# Side chains at a nanobody–thioredoxin interface

The target is thioredoxin from an unclassified Streptomyces: MALLTVTDVSFDTEVLHASGPVALLFWAEWAGAAKLVRAHLETVSDEYADRLTPAVLDIDQNPGTLPRYEETAIPVLMFFRDGAVAGKRVGAQSEGQIREFLDSLL

The starting nanobody, numbered sequentially rather than by an antibody scheme, is: EVQLVESGGGLVQAGGSLRLSCAASGSTLRTILARWYRQAPGKQRELVASIDSGGEATYVDSVKGRFTISRDNAENTLYLQMNSLKPEDTAVYYCWDGRNGADNLIYWGQGTQVTVSS

This is the structural model for those sequences.
């Protein structure tokens, strides 16, 4: 149910060195599309709880992580496996689009 | 494509002042927020000041009353006036611009060094 909160300090440990896949959403309170995708990820996350860790990172308070991946847009949903980005979705996503994205990578 | 270029950094004695500038190229007419962040050696990057499209400014507590963020829309330039500088203000200062659209876009400058000696 609750999404894992990732910070600039915890990113390497909680995402790059995680034992399983992590679906990490980069979002901010001022970005309407990002808030919608966060809500959609919260809704679908229980379906995936035993196969991946759903997570969020607030780019306003944690500005150091997204630039490592050269992304200039939010929302960005990144799928991490074994310390590497296996896939990403940029922009608004429906619940169905999130399911399709996660299913394609699991 | 938007590029942000900071200037005005340098070495200054404690109690002194500096004015940072951030010139934007390309379009920023849809900017939601403009901000200054800073990163001291060995520390995480932190928000310093923010100004919205209506001119409302906010600041982290450690700089309130000493720093002033402002924007000149005609010159497409963001400023940070830094007064009463302290050694703990030493950092690389980054300009940041958040632009609304179908995908909300974020742009960073490359940073300018500010060093405050005691």
């Amino acid at each position: 149910m609750a999404l894992l909160t990732v910070t600039d300090v915890s990113f390497d440990t909680e995402v790059l060195h995680a034992s399983g896949p992590v679906a990490l959403l980069f979002w901010a309170e001022w970005a309407g599309a990002a808030k919608l995708v966060r809500a959609h990820l919260e809704t679908v996350s229980d379906e995936y709880a035993d196969r991946l860790t759903p997570a969020v990172l607030d780019i306003d308070q944690n500005p150091g992580t997204l630039p490592r991946y050269e992304e200039t847009a939010i929302p960005v949903l990144m799928f991490f496996r074994d310390g590497a980005v296996a896939g990403k979705r940029v922009g608004a996503q429906s619940e169905g689009q999130i399911r399709e994205f996660l299913d394609s990578l699991l | 494509e938007v590029q942000l270029v900071e200037s005005g950094g340098g070495l200054v004695q404690a109690g002194g002042s500096l004015r940072l500038s951030c010139a934007a190229s390309g379009s920023t007419l849809r900017t939601i927020l403009a901000r200054w962040y800073r990163q001291a050696p060995g520390k995480q990057r932190e928000l310093v000041a923010s100004i919205d499209s209506g001119g409302e400014a906010t600041y982290v507590d450690s700089v309130k009353g000493r720093f002033t963020i402002s924007r000149d829309n005609a010159e497409n330039t963001l400023y940070l006036q830094m007064n009463s500088l302290k050694p703990e203000d030493t950092a690389v200062y980054y300009c940041w611009d958040g632009r609304n659209g179908a995908d909300n876009l974020i742009y960073w400058g490359q940073g300018t060094q500010v060093t405050v000696s005691s």

All structures and binding effects described here are computed predictions, not laboratory measurements.

## CDR1 and CDR3 around target W30

L33E/G98L is expected to weaken binding greatly relative to the starting design, the first baseline. Binder L33 originally rests against target W30, and G98 just reaches the same ring. The mutant has no reliable bound pose. A carboxylate is probably a poor partner for this largely nonpolar indole, and leucine may crowd it, but the two effects cannot be separated.

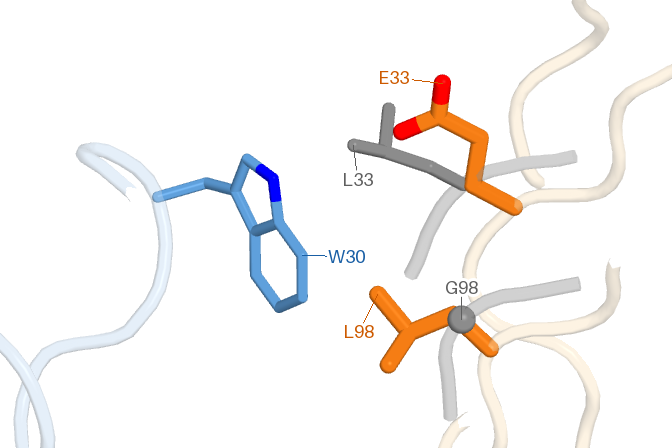
L33E and G98L near target W30, with old side chains in gray, new ones in orange and target residues in blue. These views use one predicted model apiece and draw its polar contacts as dashes; the text follows the consensus of the predictions, so the two can differ.

For A102P/N104Y/I106V, the predicted consequence is a loss in binding. In the baseline, binder N104 and I106 form backbone hydrogen bonds with target I74 and T72, respectively, and both touch target W30. Binder I106 also meets target I59 and I74, while A102 has no steady partner. The mutant cannot be placed with confidence, so its contacts do not reveal which substitution is responsible.

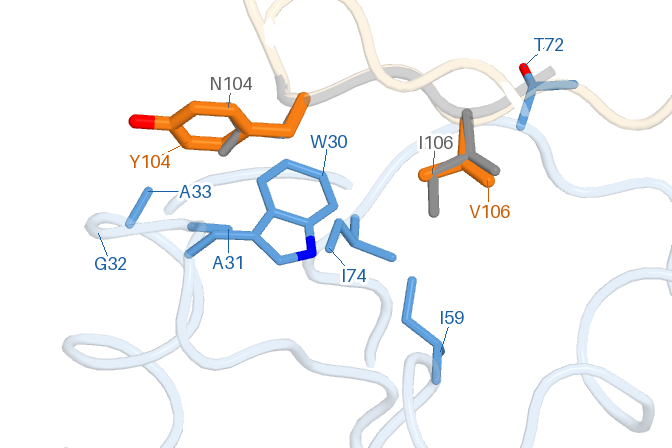
N104Y and I106V beside target W30, A31, I59, T72 and I74.

When L33I/N104F/L105V is applied, binding should weaken sharply. In the baseline, binder L33 contacts target W30, N104 lies on target W30 and A31, and L105 touches target A73. The new side chains are all hydrophobic, yet no dependable pose emerges. Nonpolar character alone appears insufficient here.

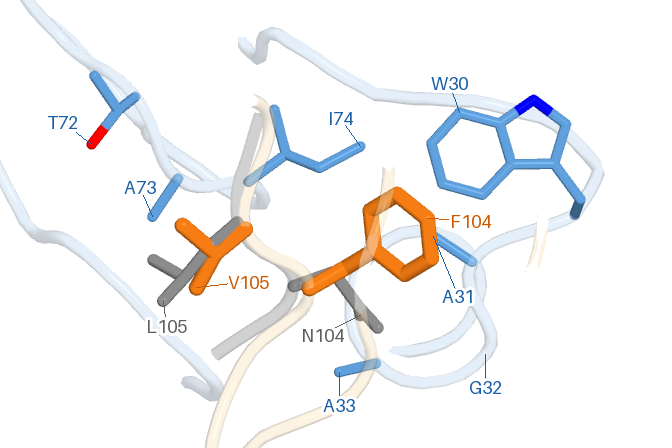
N104F and L105V near target W30, A31, A73 and I74.

The I32P/I106T mutant is predicted to perform far worse than the baseline. Both binder isoleucines touch target W30, and I106 extends to target I59 and I74. The mutant's placement is uncertain. Proline may distort CDR1, while threonine brings a hydroxyl and less carbon surface to a hydrophobic patch.

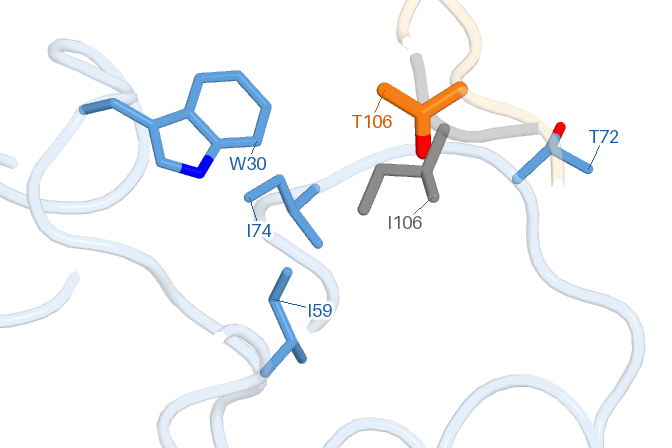
I106T, overlaid on the baseline pose, with target W30, I59, T72 and I74.

## The edges at target D60 and A73

R35H/L105I is modelled as a much weaker binder. Binder R35 forms a salt bridge with target D60, and L105 sits against target A73. Histidine is shorter than arginine and mostly neutral, so it is unlikely to keep that bridge. With no trustworthy pose for the mutant, a cost from the altered branching at binder position 105 also remains possible.

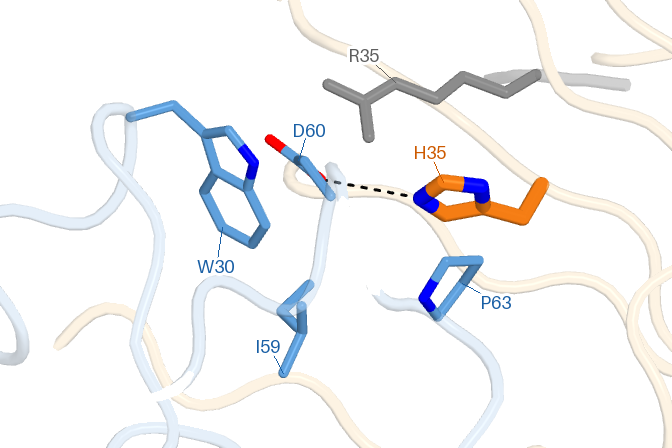
R35H with target W30, I59, D60 and P63.

W96Y/L105N is expected to reduce binding substantially. Binder W96 is one of several residues surrounding target W30, and tyrosine offers a smaller ring for that role. Asparagine puts a polar amide where leucine meets target A73. Both could erode nonpolar packing, although the mutant settles into no clear pose that would show this.

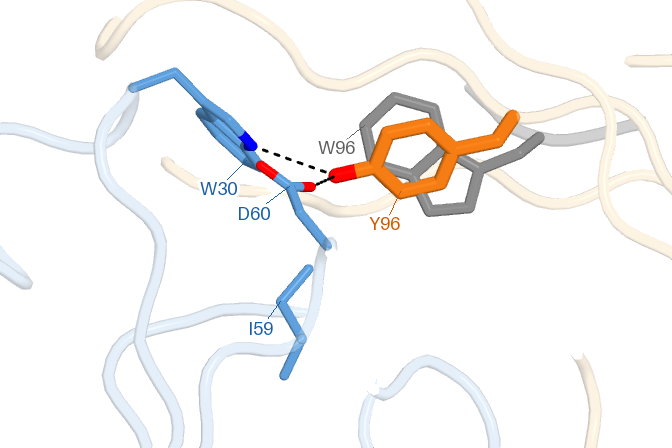
W96Y beside target W30, I59 and D60.

The computed effect of D103N/N104Y/I106L is a gain in binding, and this mutant becomes the baseline. Binder Y104 keeps the contacts of asparagine, adds packing against target A33 and I74, and forms a hydrogen bond to the backbone of target G32. Binder L106 keeps the backbone bond to target T72 and now packs against that residue in place of target I59. Binder position 103 remains at the fringe, while Q44 and W108 lose contact with target D8 and P67, respectively.

Tyrosine plausibly helps by combining a broad ring with a hydrogen-bonding tip. However, N104Y also appears in the unfavorable A102P/N104Y/I106V, so the accompanying substitutions matter.

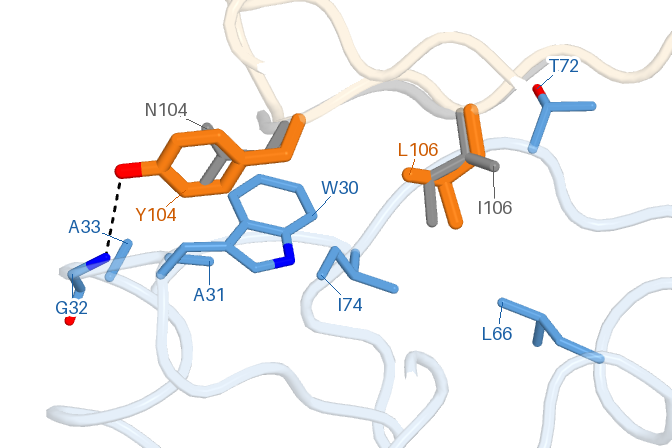
N104Y and I106L with target W30, A31, G32, A33, T72 and I74.

With R35N/L105H, binding should fall well below that of the new baseline. Asparagine has neither the charge nor the reach with which binder R35 engages target D60. Histidine brings a polar ring to where L105 now only grazes target T72 and A73. No convincing complex is found, and the missing salt bridge is a reasonable suspect.

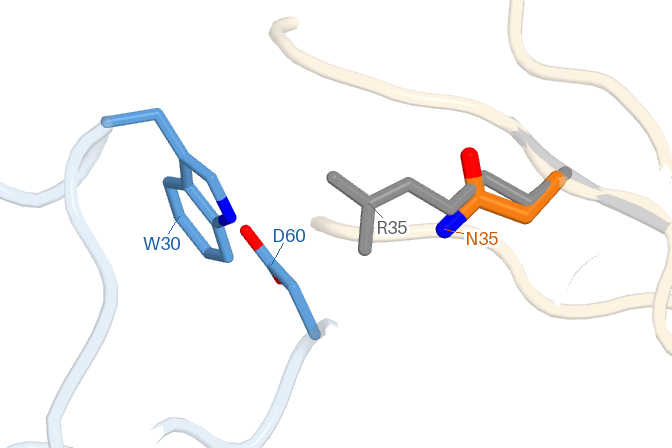
R35N, superimposed on the baseline pose, near target W30 and D60.

## The loops around and behind the contact surface

A57T/N100L performs better than the baseline in the predictions, and both substitutions are carried forward. Neither binder position, in CDR2 and CDR3 respectively, touches the target consistently before or after. The only contact change is that binder Y104 no longer packs against target A33, so the contacts do not explain the gain.

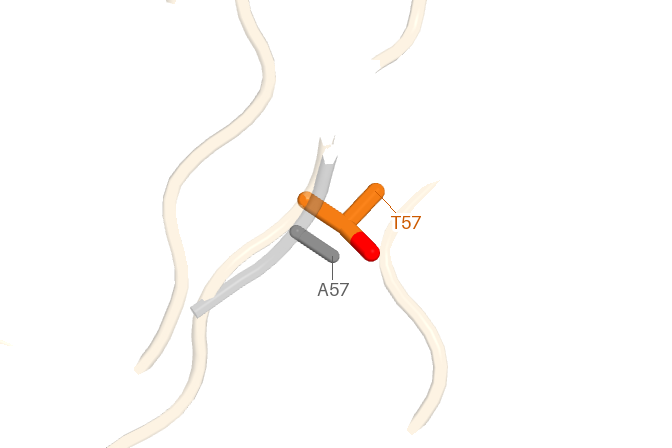
A57T, with no target residue close enough to be drawn.

L33I/G98A is a stronger predicted binder and becomes the next baseline. Binder I33 retains leucine's contact with target W30, and A98 adds a methyl group against the same tryptophan, where glycine makes no steady contact. Binder L106 loses a contact with target I59, one that comes and goes between models. A snugger enclosure of target W30 may explain the gain, but neither substitution is tested alone, and L33I also occurs in an earlier, unfavorable combination.

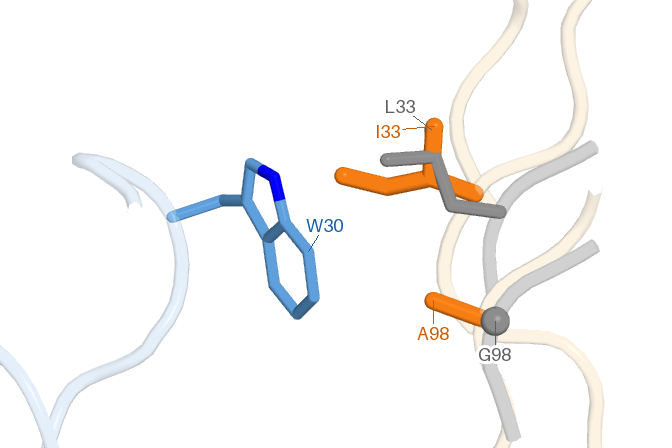
L33I and G98A next to target W30.

I33D/N103D/L105F is expected to impair binding severely, and it yields no reliable pose. Aspartate replaces binder I33 against target W30, echoing the acidic substitution L33E. Binder N103 and L105 only brush the target near A73, and N103D merely restores the starting residue. Charge beside the tryptophan is a likely cost, though the bulk of phenylalanine could contribute.

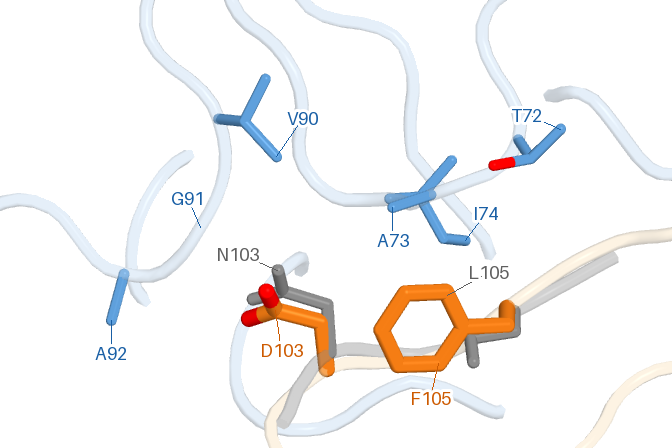
N103D and L105F near target T72, A73, I74 and V90 to A92.

For T31I/A34L, the modelled result is a gain in binding, so the pair joins the baseline. Neither CDR1 position has a steady target contact in either form, but binder L106 regains its packing against target I59. The larger hydrophobic side chains might support neighboring I32, I33 and R35 from within the nanobody, although the contacts do not establish this.

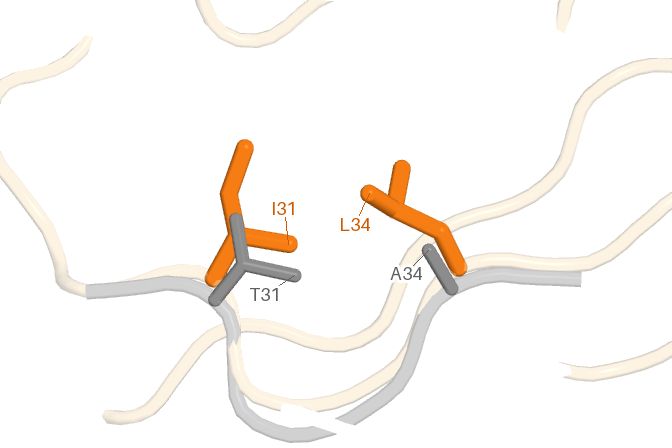
T31I and A34L, with no target residue near enough to show.

## CDR3 along target T72 to I74

When I33V/T58E/N103V is introduced, binding should drop markedly. Binder V33 still touches target W30, position 58 remains without a steady partner, and V103 turns a glancing contact into packing against target A73. Meanwhile, binder L105 loses target A73 and L106 loses target I59. The new contact may come at the expense of more useful ones, and valine at binder position 33 may cover the tryptophan less fully.

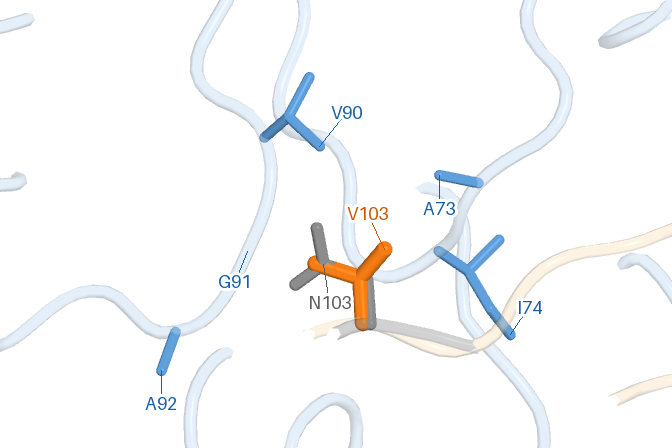
N103V beside target A73, I74, V90, G91 and A92.

L105N/L106N is computed to fare far worse than the baseline. Binder L105 rests on target A73, while L106 fits among target W30, I59, T72 and I74. The mutant has no well-defined bound position. Asparagine is roughly leucine's shape but polar, and burying its amide against these mostly nonpolar surfaces is probably costly.

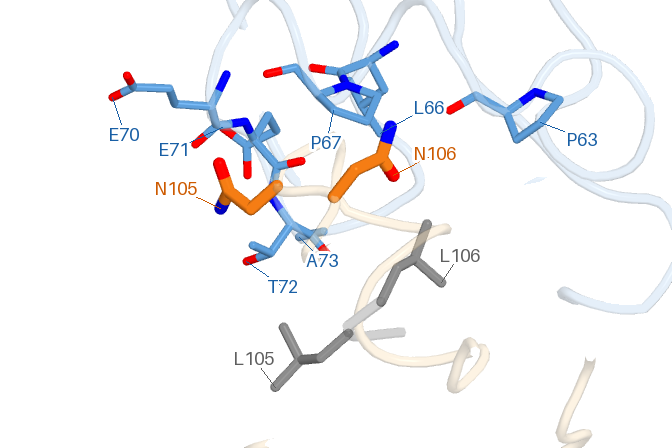
L105N and L106N, laid onto the baseline pose, near target L66, P67, E71, T72 and A73.

L34M/L106Y is predicted to be a much weaker binder. Binder position 34 still makes no steady contact. Y106 keeps the backbone bond to target T72, reaches target L66 and forms a hydrogen bond to the backbone of target E71, but gives up target W30 and I74. Binder Y104 also loses packing against target I74, and Q44 loses target V9. The larger ring seems to shift the fit, and its extra hydrogen bond does not rescue the mutant.

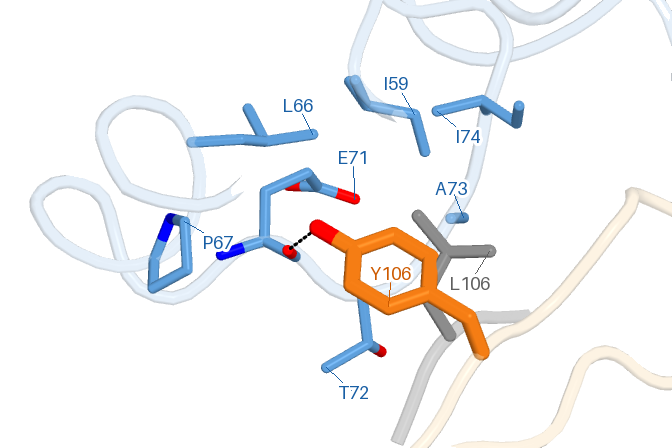
L106Y among target I59, L66, E71, T72 and I74.

R35M/L105N is expected to weaken binding greatly. Methionine keeps much of the length of binder R35 but cannot form its salt bridge with target D60, and asparagine replaces the leucine lying on target A73. The mutant cannot be positioned reliably. Because each R35 substitution is paired with one at L105, neither position can take sole blame.

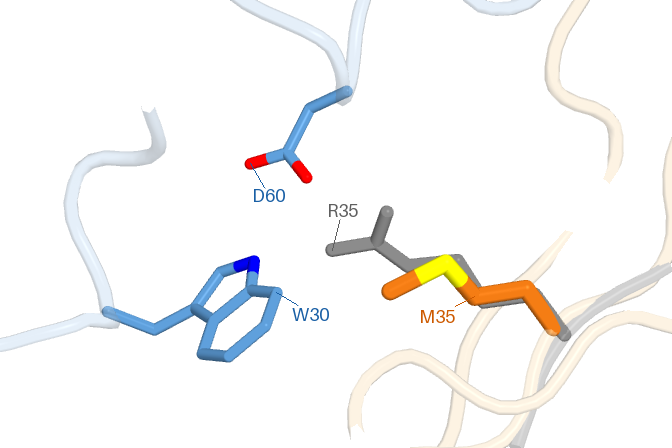
R35M, overlaid on the baseline pose, with target W30 and D60.

The predicted consequence of Y104S/L106M is a large loss in binding. Binder S104 still touches target W30 but lacks tyrosine's packing against target A31 and I74 and its hydrogen bond to target G32. Binder M106 keeps most of leucine's contacts, packing against target A73 instead of T72. The backbone bonds to target T72 and I74 both survive, which suggests that they need well-fitted side chains around them.

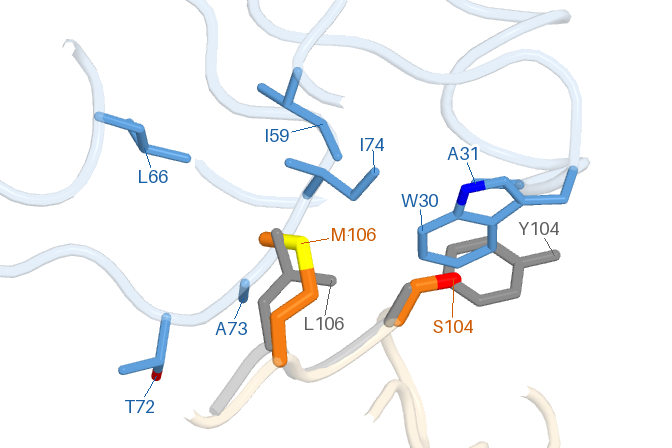
Y104S and L106M with target W30, A31, I59, T72, A73 and I74.

When A98M/Y104E is applied, binding should weaken sharply. Binder M98 still contacts target W30. Binder E104 keeps target W30, A31 and the backbone bond to target I74, but loses the packing against I74 and the bond to target G32. Elsewhere, binder I32 loses target W30, L106 loses target I74, and Y37 loses its hydrogen bond to target D60. New contacts from binder Y107 to target T72 and from binder W108 to target P67 do not compensate. Bulk and charge beside the tryptophan may be tilting the nanobody.

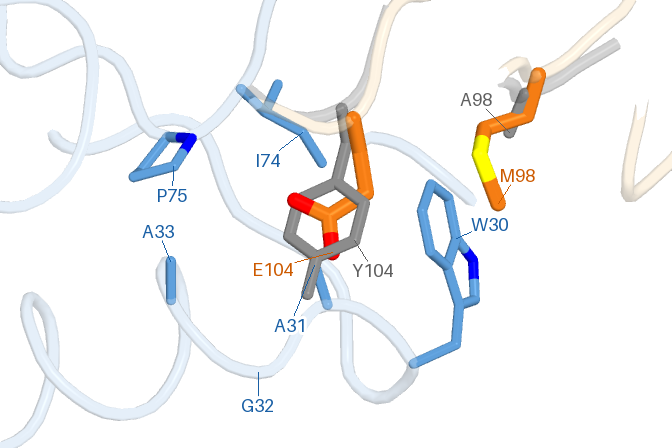
A98M and Y104E near target W30, A31, G32, I74 and P75.

## The whole interface

The best design carries T31I/L33I/A34L/A57T/G98A/N100L/D103N/N104Y/I106L. Its interface is modelled with confidence, and it is predicted to bind far better than the starting nanobody.

Its sequence is: EVQLVESGGGLVQAGGSLRLSCAASGSTLRIIILRWYRQAPGKQRELVASIDSGGETTYVDSVKGRFTISRDNAENTLYLQMNSLKPEDTAVYYCWDARLGANYLLYWGQGTQVTVSS

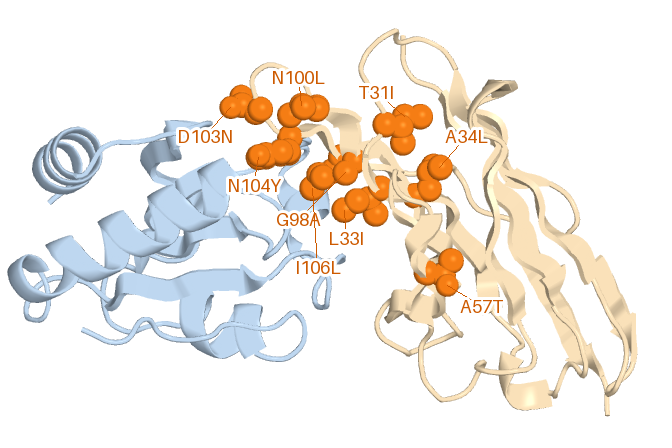
The final complex, with the target in pale blue, the binder in pale orange and side chains that differ from the start as orange spheres.

The predictions favor a close, nonpolar enclosure of target W30, built from binder I32, I33, W96 and a small alanine at 98. In CDR3, they favor tyrosine at 104, covering target W30, A31 and I74 and bonding to target G32, followed by leucines at 105 and 106 for target A73 and the patch around target I59 and I74. Binder positions 104 and 106 also pair with the target backbone. On the flank, the favored designs keep binder R35 and Y37 at target D60, with framework residues Y37, R45 and W108 against target P63.

The predictions disfavor mutants with an acid at binder position 33, a long side chain at 98, serine or glutamate at 104, a polar or aromatic residue at 106, or any of the tested replacements for R35 and L105. Since all substitutions come in groups, these preferences are inferences from combinations.